# Side-chain swaps in a minibinder against a prefoldin subunit

The target is a prefoldin subunit from *Anaeramoeba flamelloides*.

Target sequence: MNTDFEKELRQLTIFQNEIKKLQTGQIDIVTKLNESKFVLQELKLLPKTAKVYQLVGPTLLEVTLNEAKENVENRLDLLGKKKKKNSRNNQGNTTKT

Starting binder, the initial reference: PPRFSELSPEEQAEVVRALAEQMRRAGLPLSLNQVRMMLEAQAEAGPDEPLSIFLVVPEDPGEPPGIYPPDPKLRERLLREWRAQ

Folding the sequences together gives this model.
């Protein structure tokens, strides 16, 4: 009787931790989306003559302003797809409880 | 090639110095510590979501470079380091 209750409590705790992990993942994706939107907005305000570099690991690449904007736009698209996928997973787990 | 975080301290210093020299030639006045911070952040990001940092050459001498990582905590740390100089 007490052992059965303790097993059920452990199962509930495991479920709650899993839901928290999925919700934390959703918050992280949304945060990255908002910051990438901020970066794109800042790049759009730069003059056409701005000299822009992209740092990828130890490699410094000269890029055009348009290439930088396209890179950030592509990242926004990828993060948007991750957000939709992660929302479906969160809804599935939440409805199971 | 090994990630920046997997290099020895001497190897890390060489990478930081070489990149800082490239940045200086490009007109990006970043300190060795700021360069190290960017390399460390990129190593932490992992291969699935590589961290691209955009850097904008300042129009006027003495102005800070534009620094646009997609991580606001990194951006704030880099700007804080610049202001501490």
């Amino acid at each position: 009787m007490n052992t059965d209750f303790e097993k059920e409590l452990r199962q509930l705790t495991i479920f709650q931790n899993e839901i928290k992990k999925l919700q934390t993942g959703q918050i992280d994706i949304v945060t990255k989306l908002n910051e990438s939107k901020f970066v794109l907005q800042e790049l759009k305000l730069l003059p056409k003559t701005a000299k822009v570099y992209q740092l990828v690991g130890p490699t410094l690449l000269e890029v055009t302003l348009n290439e930088a904007k396209e890179n950030v736009e592509n990242r926004l698209d990828l993060l948007g797809k991750k957000k939709k996928k992660n929302s479906r997973n969160n809804q599935g787990n939440t409805t199971k409880t | 090639p090994p990630r920046f975080s997997e290099l020895s301290p001497e190897e890390q210093a060489e990478v930081v110095r070489a990149l800082a020299e490239q940045m200086r030639r490009a007109g990006l006045p970043l300190s060795l510590n700021q360069v190290r911070m960017m390399l460390e952040a990129q190593a932490e990001a992992g291969p699935d979501e590589p961290l691209s940092i955009f850097l904008v050459v300042p129009e006027d001498p003495g102005e800070p470079p534009g620094i646009y990582p997609p991580d606001p905590k990194l951006r704030e740390r880099l700007l804080r380091e610049w202001r501490a100089q």

All structures, and every gain, loss or lack of change described here, are computed rather than measured.

## 1. Mutant F54S/L55F

F54S/L55F is predicted to be very harmful. In the binder's first strand, Phe54 lies against target Gln54, Ala68, Asn71 and Val72, whereas serine only grazes target Tyr53 and Gln54. The new Phe55 keeps its backbone hydrogen bond to target Tyr53 and reaches target Leu55 and Leu60, which lose contact with binder Met23 and Leu28, respectively. Lost packing and crowding may both contribute.

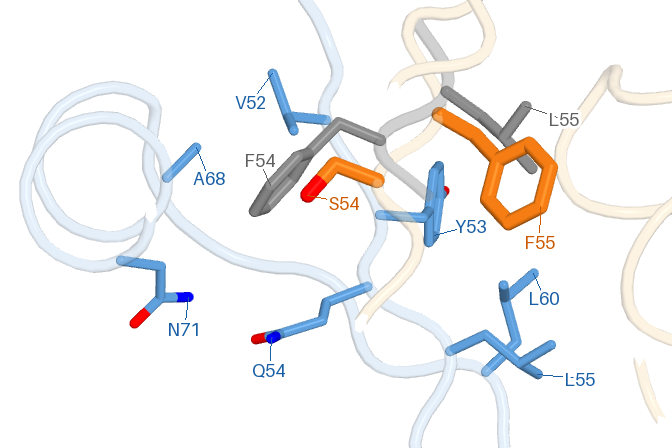
F54S/L55F, with old side chains gray, new ones orange, and target residues including Tyr53, Gln54 and Leu60 blue. Throughout, dashed lines are the polar contacts of just the one model drawn; some don't hold up in repeat predictions, and the text doesn't count them.

## 2. Mutant L28F/F54L

Predicted binding is weaker with L28F/F54L. Binder loop position 28 keeps target Tyr53 but releases Leu60, while leucine at 54 retains only target Gln54 and Ala68. Leucine probably covers this patch less well than a ring, and a new salt bridge from binder Arg75 to target Glu35 does not rescue the pair.

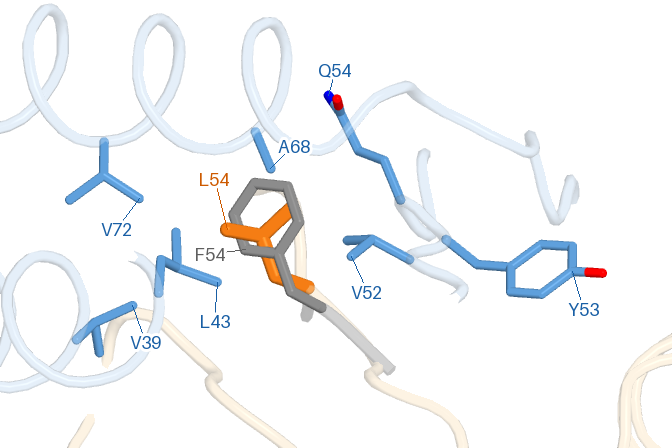
F54L beside target Gln54, Ala68 and Val72.

## 3. Mutant L19M/Q22H

Computed binding goes down sharply with L19M/Q22H. In the reference's first helix, Leu19 meets target Leu55 and Pro58, and Gln22 meets target Leu60. The mutant cannot be placed reliably, so its contacts offer no explanation.

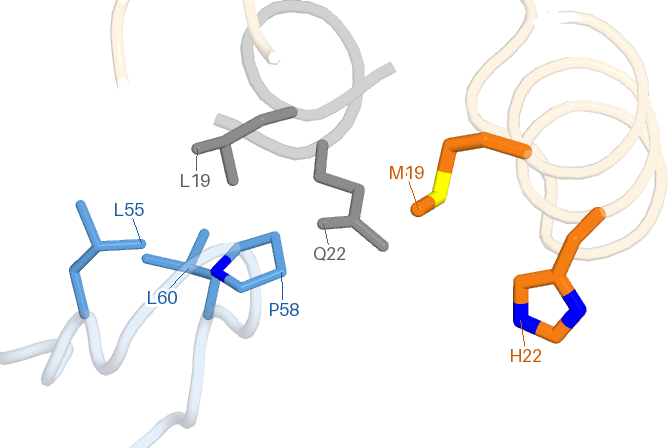
L19M/Q22H overlaid on the reference pose, near target Leu55, Pro58 and Leu60.

## 4. Mutant A26Y/Q42W/E49Q/R75I

A26Y/Q42W/E49Q/R75I is far inferior by the score. In the reference, Ala26 touches target Tyr53, Gln42 hydrogen-bonds to the backbone of target Leu55 and Gly57, Glu49 pairs with target Lys32 and Arg75, and binder Arg75 rests on target Phe38. No dependable complex emerges, but losing the amide at 42 and the charge at 49 could be costly.

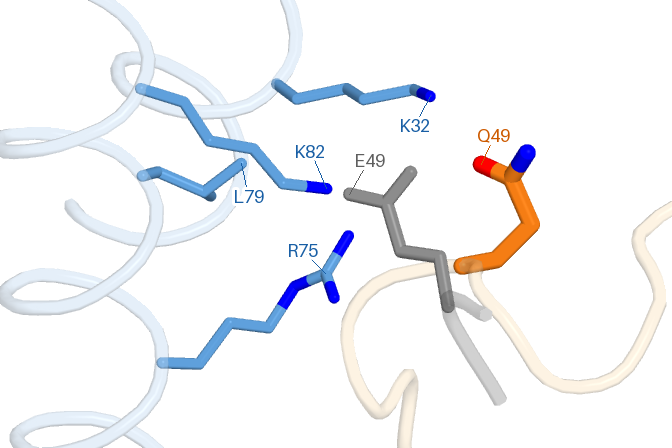
E49Q overlaid on the reference pose, near target Lys32, Arg75 and Lys82.

## 5. Mutant Q12R/A13E/S52Q/E76Q

Q12R/A13E/S52Q/E76Q is predicted to be harmless but brings no gain, so the reference stays. Binder helix positions 12, 13 and 76 make no lasting target contact before or after. Loop position 52 trades a hydrogen bond with target Gln54 for packing against target Arg75, perhaps an even exchange.

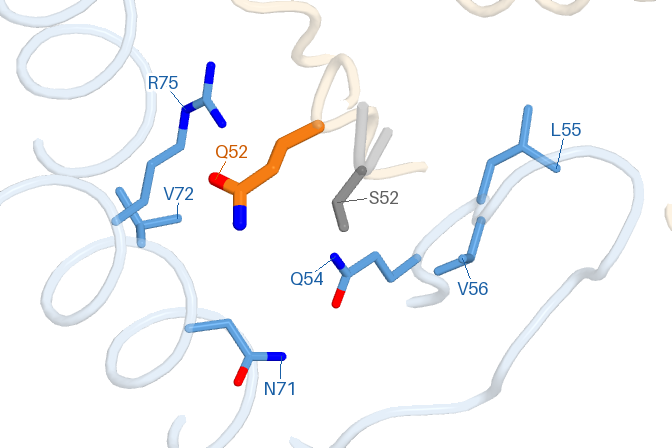
S52Q among target Gln54, Asn71 and Arg75.

## 6. Mutant F54Y/V56A

F54Y/V56A leaves computed binding essentially unchanged and is not kept. Binder Tyr54 still covers target Gln54, Ala68 and Val72, though not Asn71, and binder Ala56 still reaches target Leu46. Preserving the aromatic ring seems to preserve most of the strand's fit.

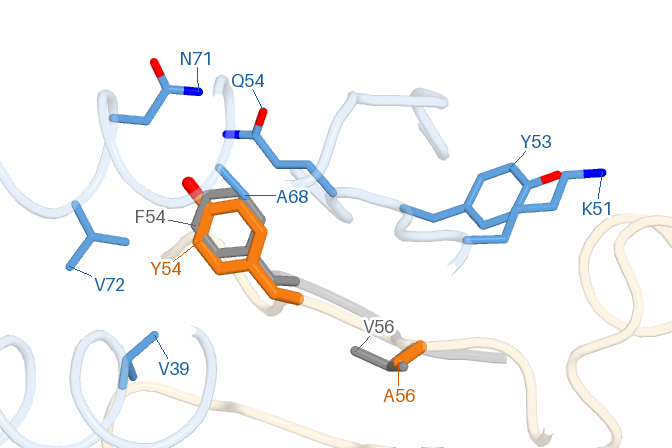
F54Y/V56A with target Tyr53, Gln54, Ala68 and Val72.

## 7. Mutant M23L/L55E

M23L/L55E is predicted to bind much more weakly, and its placement is uncertain. In the reference, Met23 covers target Leu55 and Leu60, while binder Leu55 pairs its backbone with target Tyr53. A carboxylate may be hard to accommodate in these largely nonpolar surroundings.

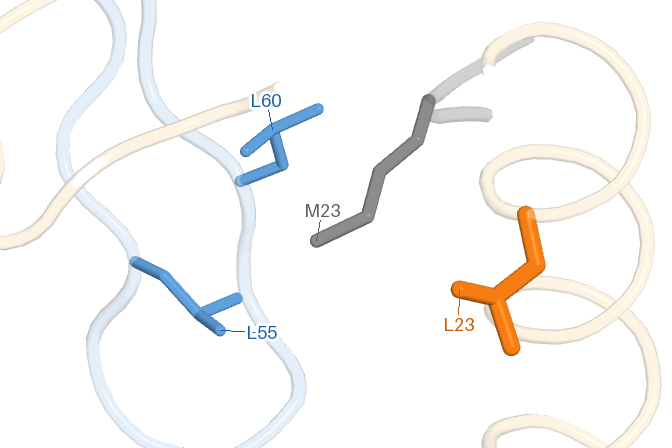
M23L overlaid on the reference pose, beside target Leu55 and Leu60.

## 8. Mutant M23Y/E49N/I53M/F54M

With M23Y/E49N/I53M/F54M, predicted binding is far weaker. The swaps enlarge binder residue 23, remove the salt-bridging charge at 49 and the ring at 54, and replace Ile53, whose backbone pairs with target Leu55. Without a trustworthy complex, these possible costs cannot be separated.

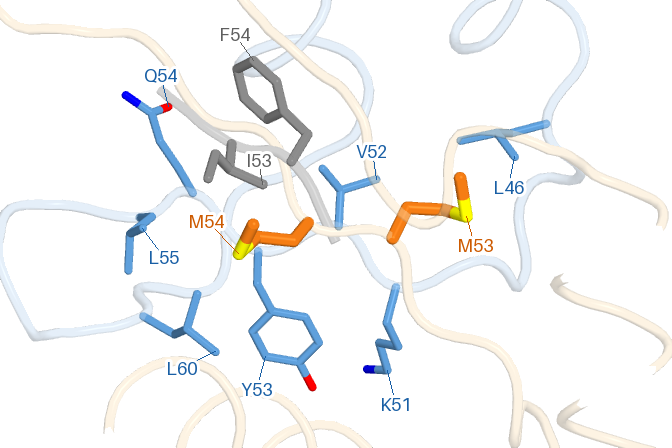
I53M/F54M near target Tyr53, Gln54 and Leu55.

## 9. Mutant Q22V/Q42Y/F54K/P70S

Q22V/Q42Y/F54K/P70S is predicted to be severely harmful. In the reference, Gln22 touches target Leu60 and Pro70 touches target Arg75. The mutant's contacts are unresolved, although replacing binder Gln42's hydrogen-bonding amide and putting a charge in place of Phe54 are plausible liabilities.

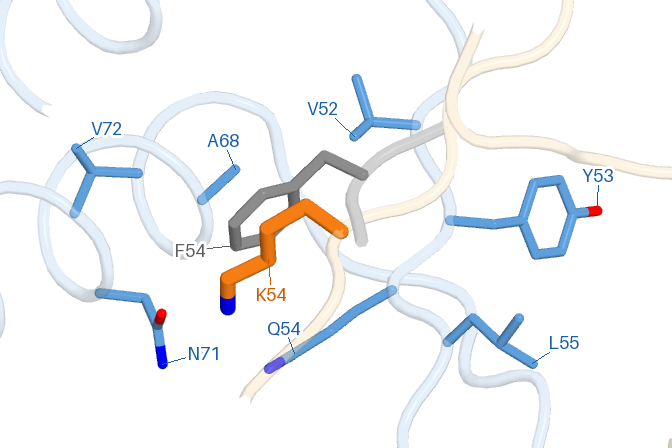
F54K overlaid on the reference pose, near target Gln54, Ala68 and Val72.

## 10. Mutant Q42F/L55Y

Computed binding goes down steeply with Q42F/L55Y, and no reliable binding mode appears. Phenylalanine in the binder's second helix cannot reproduce Gln42's hydrogen bonds to the target backbone. Tyrosine at binder position 55 might also crowd the strand pairing with target Tyr53.

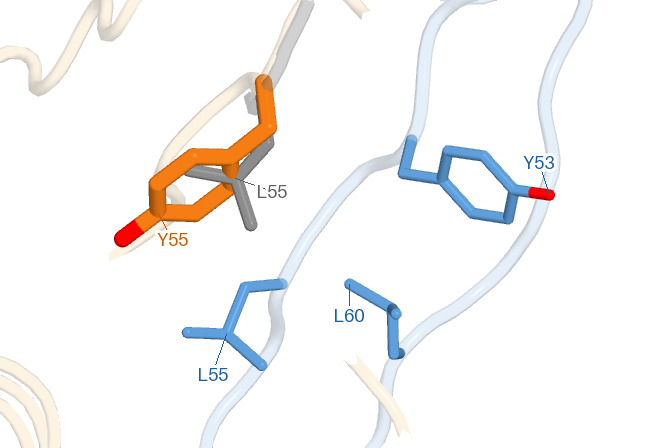
L55Y beside target Tyr53, Leu55 and Leu60.

## 11. Mutant L55K/R75K

L55K/R75K is predicted to bind far more weakly. Binder position 75, formerly against target Phe38, keeps its charge, whereas position 55 gains one within the paired strand. The latter seems the harsher change, but the model is too uncertain to confirm this.

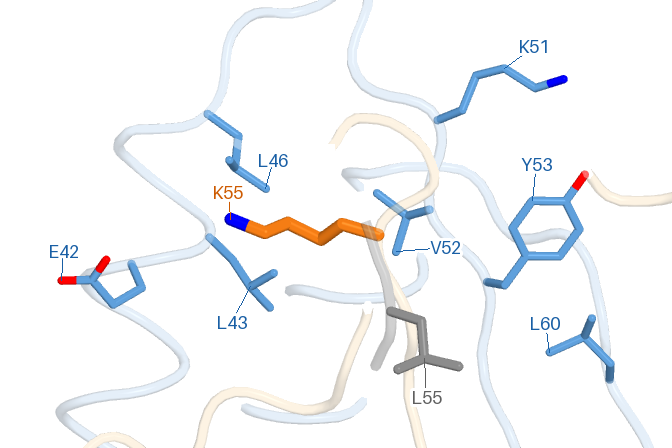
L55K overlaid on the reference pose, near target Val52, Tyr53 and Leu60.

## 12. Mutant L19V/L28A

L19V/L28A is inferior by the score. Binder Val19 still meets target Leu55 and Pro58, but Ala28 loses hold of target Tyr53 and Leu60, and binder Leu39 leaves target Pro58. The shorter side chains probably leave this hydrophobic surface underfilled.

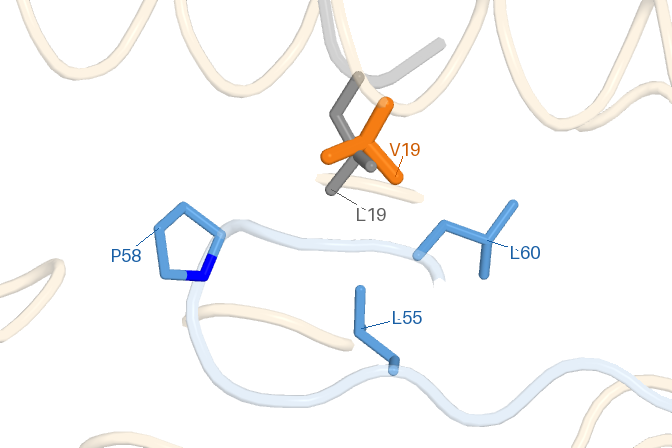
L19V beside target Leu55, Pro58 and Leu60.

## 13. Mutant L28F/M38S/E49R/L51F

L28F/M38S/E49R/L51F is predicted to be very harmful and yields no credible complex. It enlarges binder loop residues 28 and 51 and shortens Met38, which lies against target Leu55 in the reference. Reversing binder Glu49's charge may also turn attraction to target Lys32 and Arg75 into repulsion.

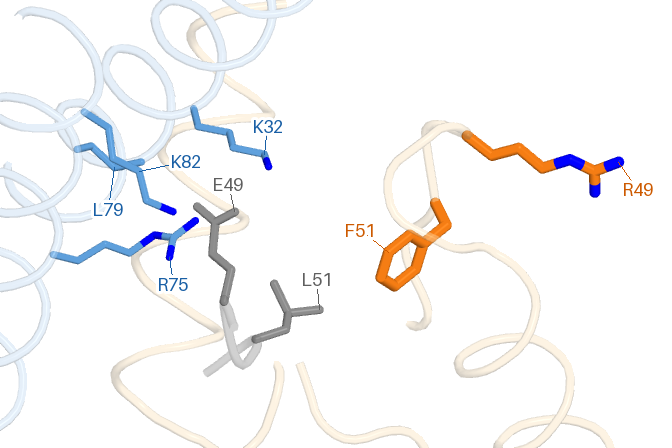
E49R/L51F overlaid on the reference pose, near target Lys32, Arg75 and Lys82.

## 14. Mutant S31P/S52Q

S31P/S52Q is predicted to bind more tightly and becomes the reference. Binder Gln52 leaves target Gln54, hydrogen-bonds to the backbone of target Asn71 and rests against target Arg75, which also bonds to the backbone of binder Pro50. Binder Pro31 has no stable target contact but may stiffen its loop. Since S52Q also occurs in the neutral mutant 5, any benefit from it seems to depend on the accompanying swaps.

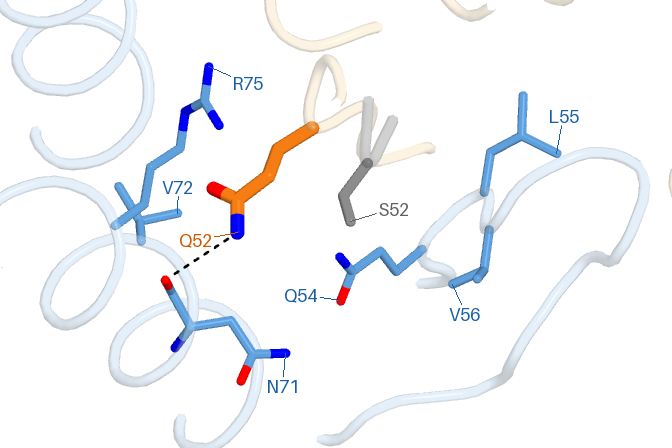
S52Q with target Gln54, Asn71, Val72 and Arg75.

## 15. Mutant E44Q/V57A

Computed binding goes down with E44Q/V57A. Binder Ala57 keeps the backbone hydrogen bond to target Lys51 but loses valine's packing against target Lys51 and Tyr53. Binder helix position 44 has no persistent target contact either way. The lost packing may matter in this setting, though neither swap is isolated.

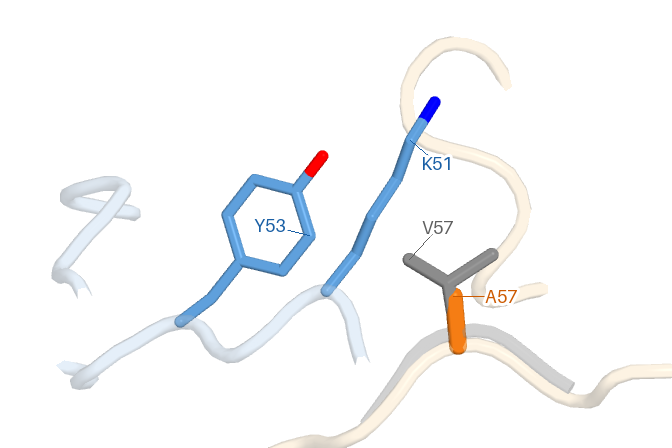
V57A beside target Lys51 and Tyr53.

## 16. Mutant L19I/E49D/I53F/L79R

Predicted binding is weaker for L19I/E49D/I53F/L79R. Binder Asp49 forms salt bridges with target Lys32 and Arg75 but lacks glutamate's packing against target Lys32 and Lys82. Binder Phe53 keeps only the backbone bond to target Leu55, Ile19 adds target Pro58, and binder Arg79 makes no lasting contact. Reduced packing, along with the lost bond from binder Gln52 to target Asn71, may explain the decline.

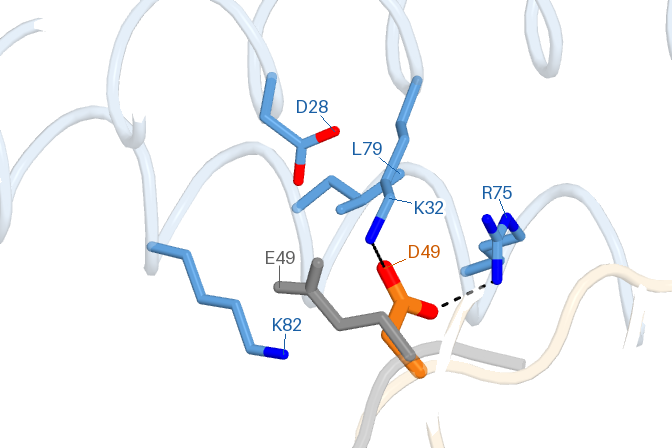
E49D among target Asp28, Lys32, Arg75 and Lys82.

## 17. Mutant V15T/L28I/V57A/P69M

V15T/L28I/V57A/P69M is predicted to be helpful, and all four swaps enter the reference. In the binder's first helix, Thr15 settles against target Pro58, which valine only brushes, and Gln22 gains target Leu60. Binder Ile28 keeps target Tyr53 but not Leu60, while loop residues Ala57 and Met69 merely skim target Lys51 and Val39. With these losses, the contacts do not fully explain the gain. V57A, also present in the inferior mutant 15, may simply be tolerated here.

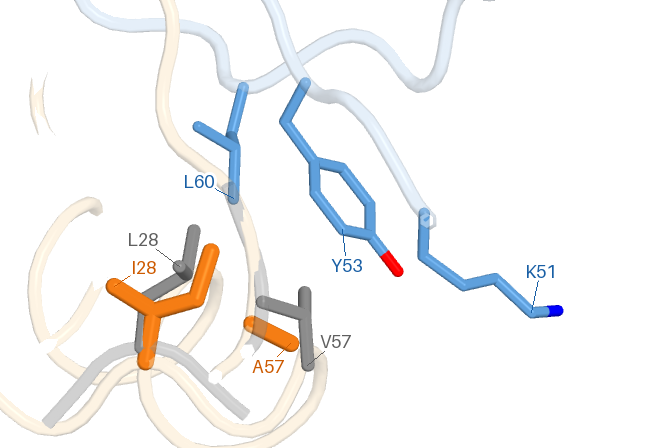
L28I/V57A near target Lys51, Tyr53 and Leu60.

## 18. Mutant I28M/L55T/E59K/Y68S

I28M/L55T/E59K/Y68S is far inferior by the score. In the binder's second strand, Tyr68 spans target Glu42, Leu43 and Leu46, whereas serine offers only a hydrogen bond to Glu42. Binder Met28 and Thr55 keep their contacts with target Tyr53, and position 59 remains unengaged. Losing the ring is a likely cost, although losing binder Leu55 may also matter.

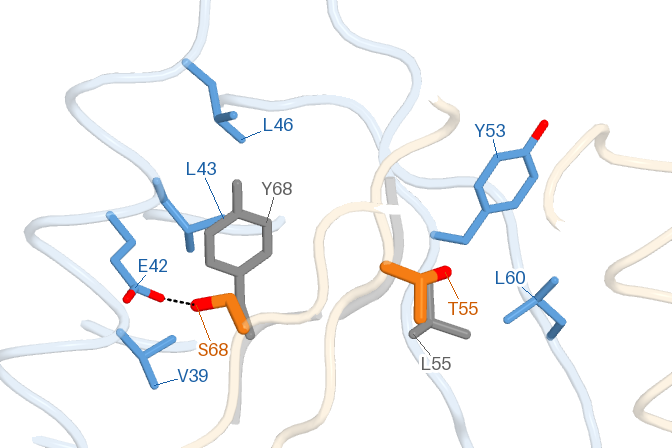
L55T/Y68S with target Glu42, Leu43, Leu46 and Tyr53.

## What the predictions favor

The best design overall is mutant 17, which carries V15T/L28I/S31P/S52Q/V57A/P69M relative to the start and has a confidently modelled interface.

Final sequence: PPRFSELSPEEQAETVRALAEQMRRAGIPLPLNQVRMMLEAQAEAGPDEPLQIFLVAPEDPGEPPGIYMPDPKLRERLLREWRAQ

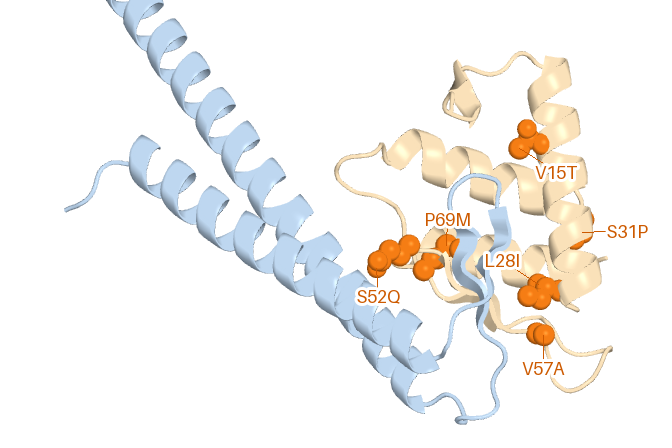
The final complex, with the target pale blue, the binder pale orange and side chains differing from the start as orange spheres.

The predictions favor a binder strand whose Ile53 and Leu55 pair through their backbones with target Leu55 and Tyr53. Between them, position 54 suits phenylalanine or tyrosine, reaching toward target Ala68 and Val72, while binder Tyr68 covers target Glu42, Leu43 and Leu46. Binder Thr15, Leu19, Gln22, Met23 and a leucine or isoleucine at 28 enclose the target's Tyr53, Leu55, Pro58 and Leu60 surface. Polar support comes from binder glutamines 22, 42 and 52, which bond to the target backbone, and from Glu49, facing target Lys32, Arg75 and Lys82.

The predictions disfavor designs that replace binder Leu55 or Glu49, remove the rings at 54 or 68, put an aromatic residue at 42, or trim 28 to alanine. Because every mutant combines several swaps, each of these preferences remains an inference.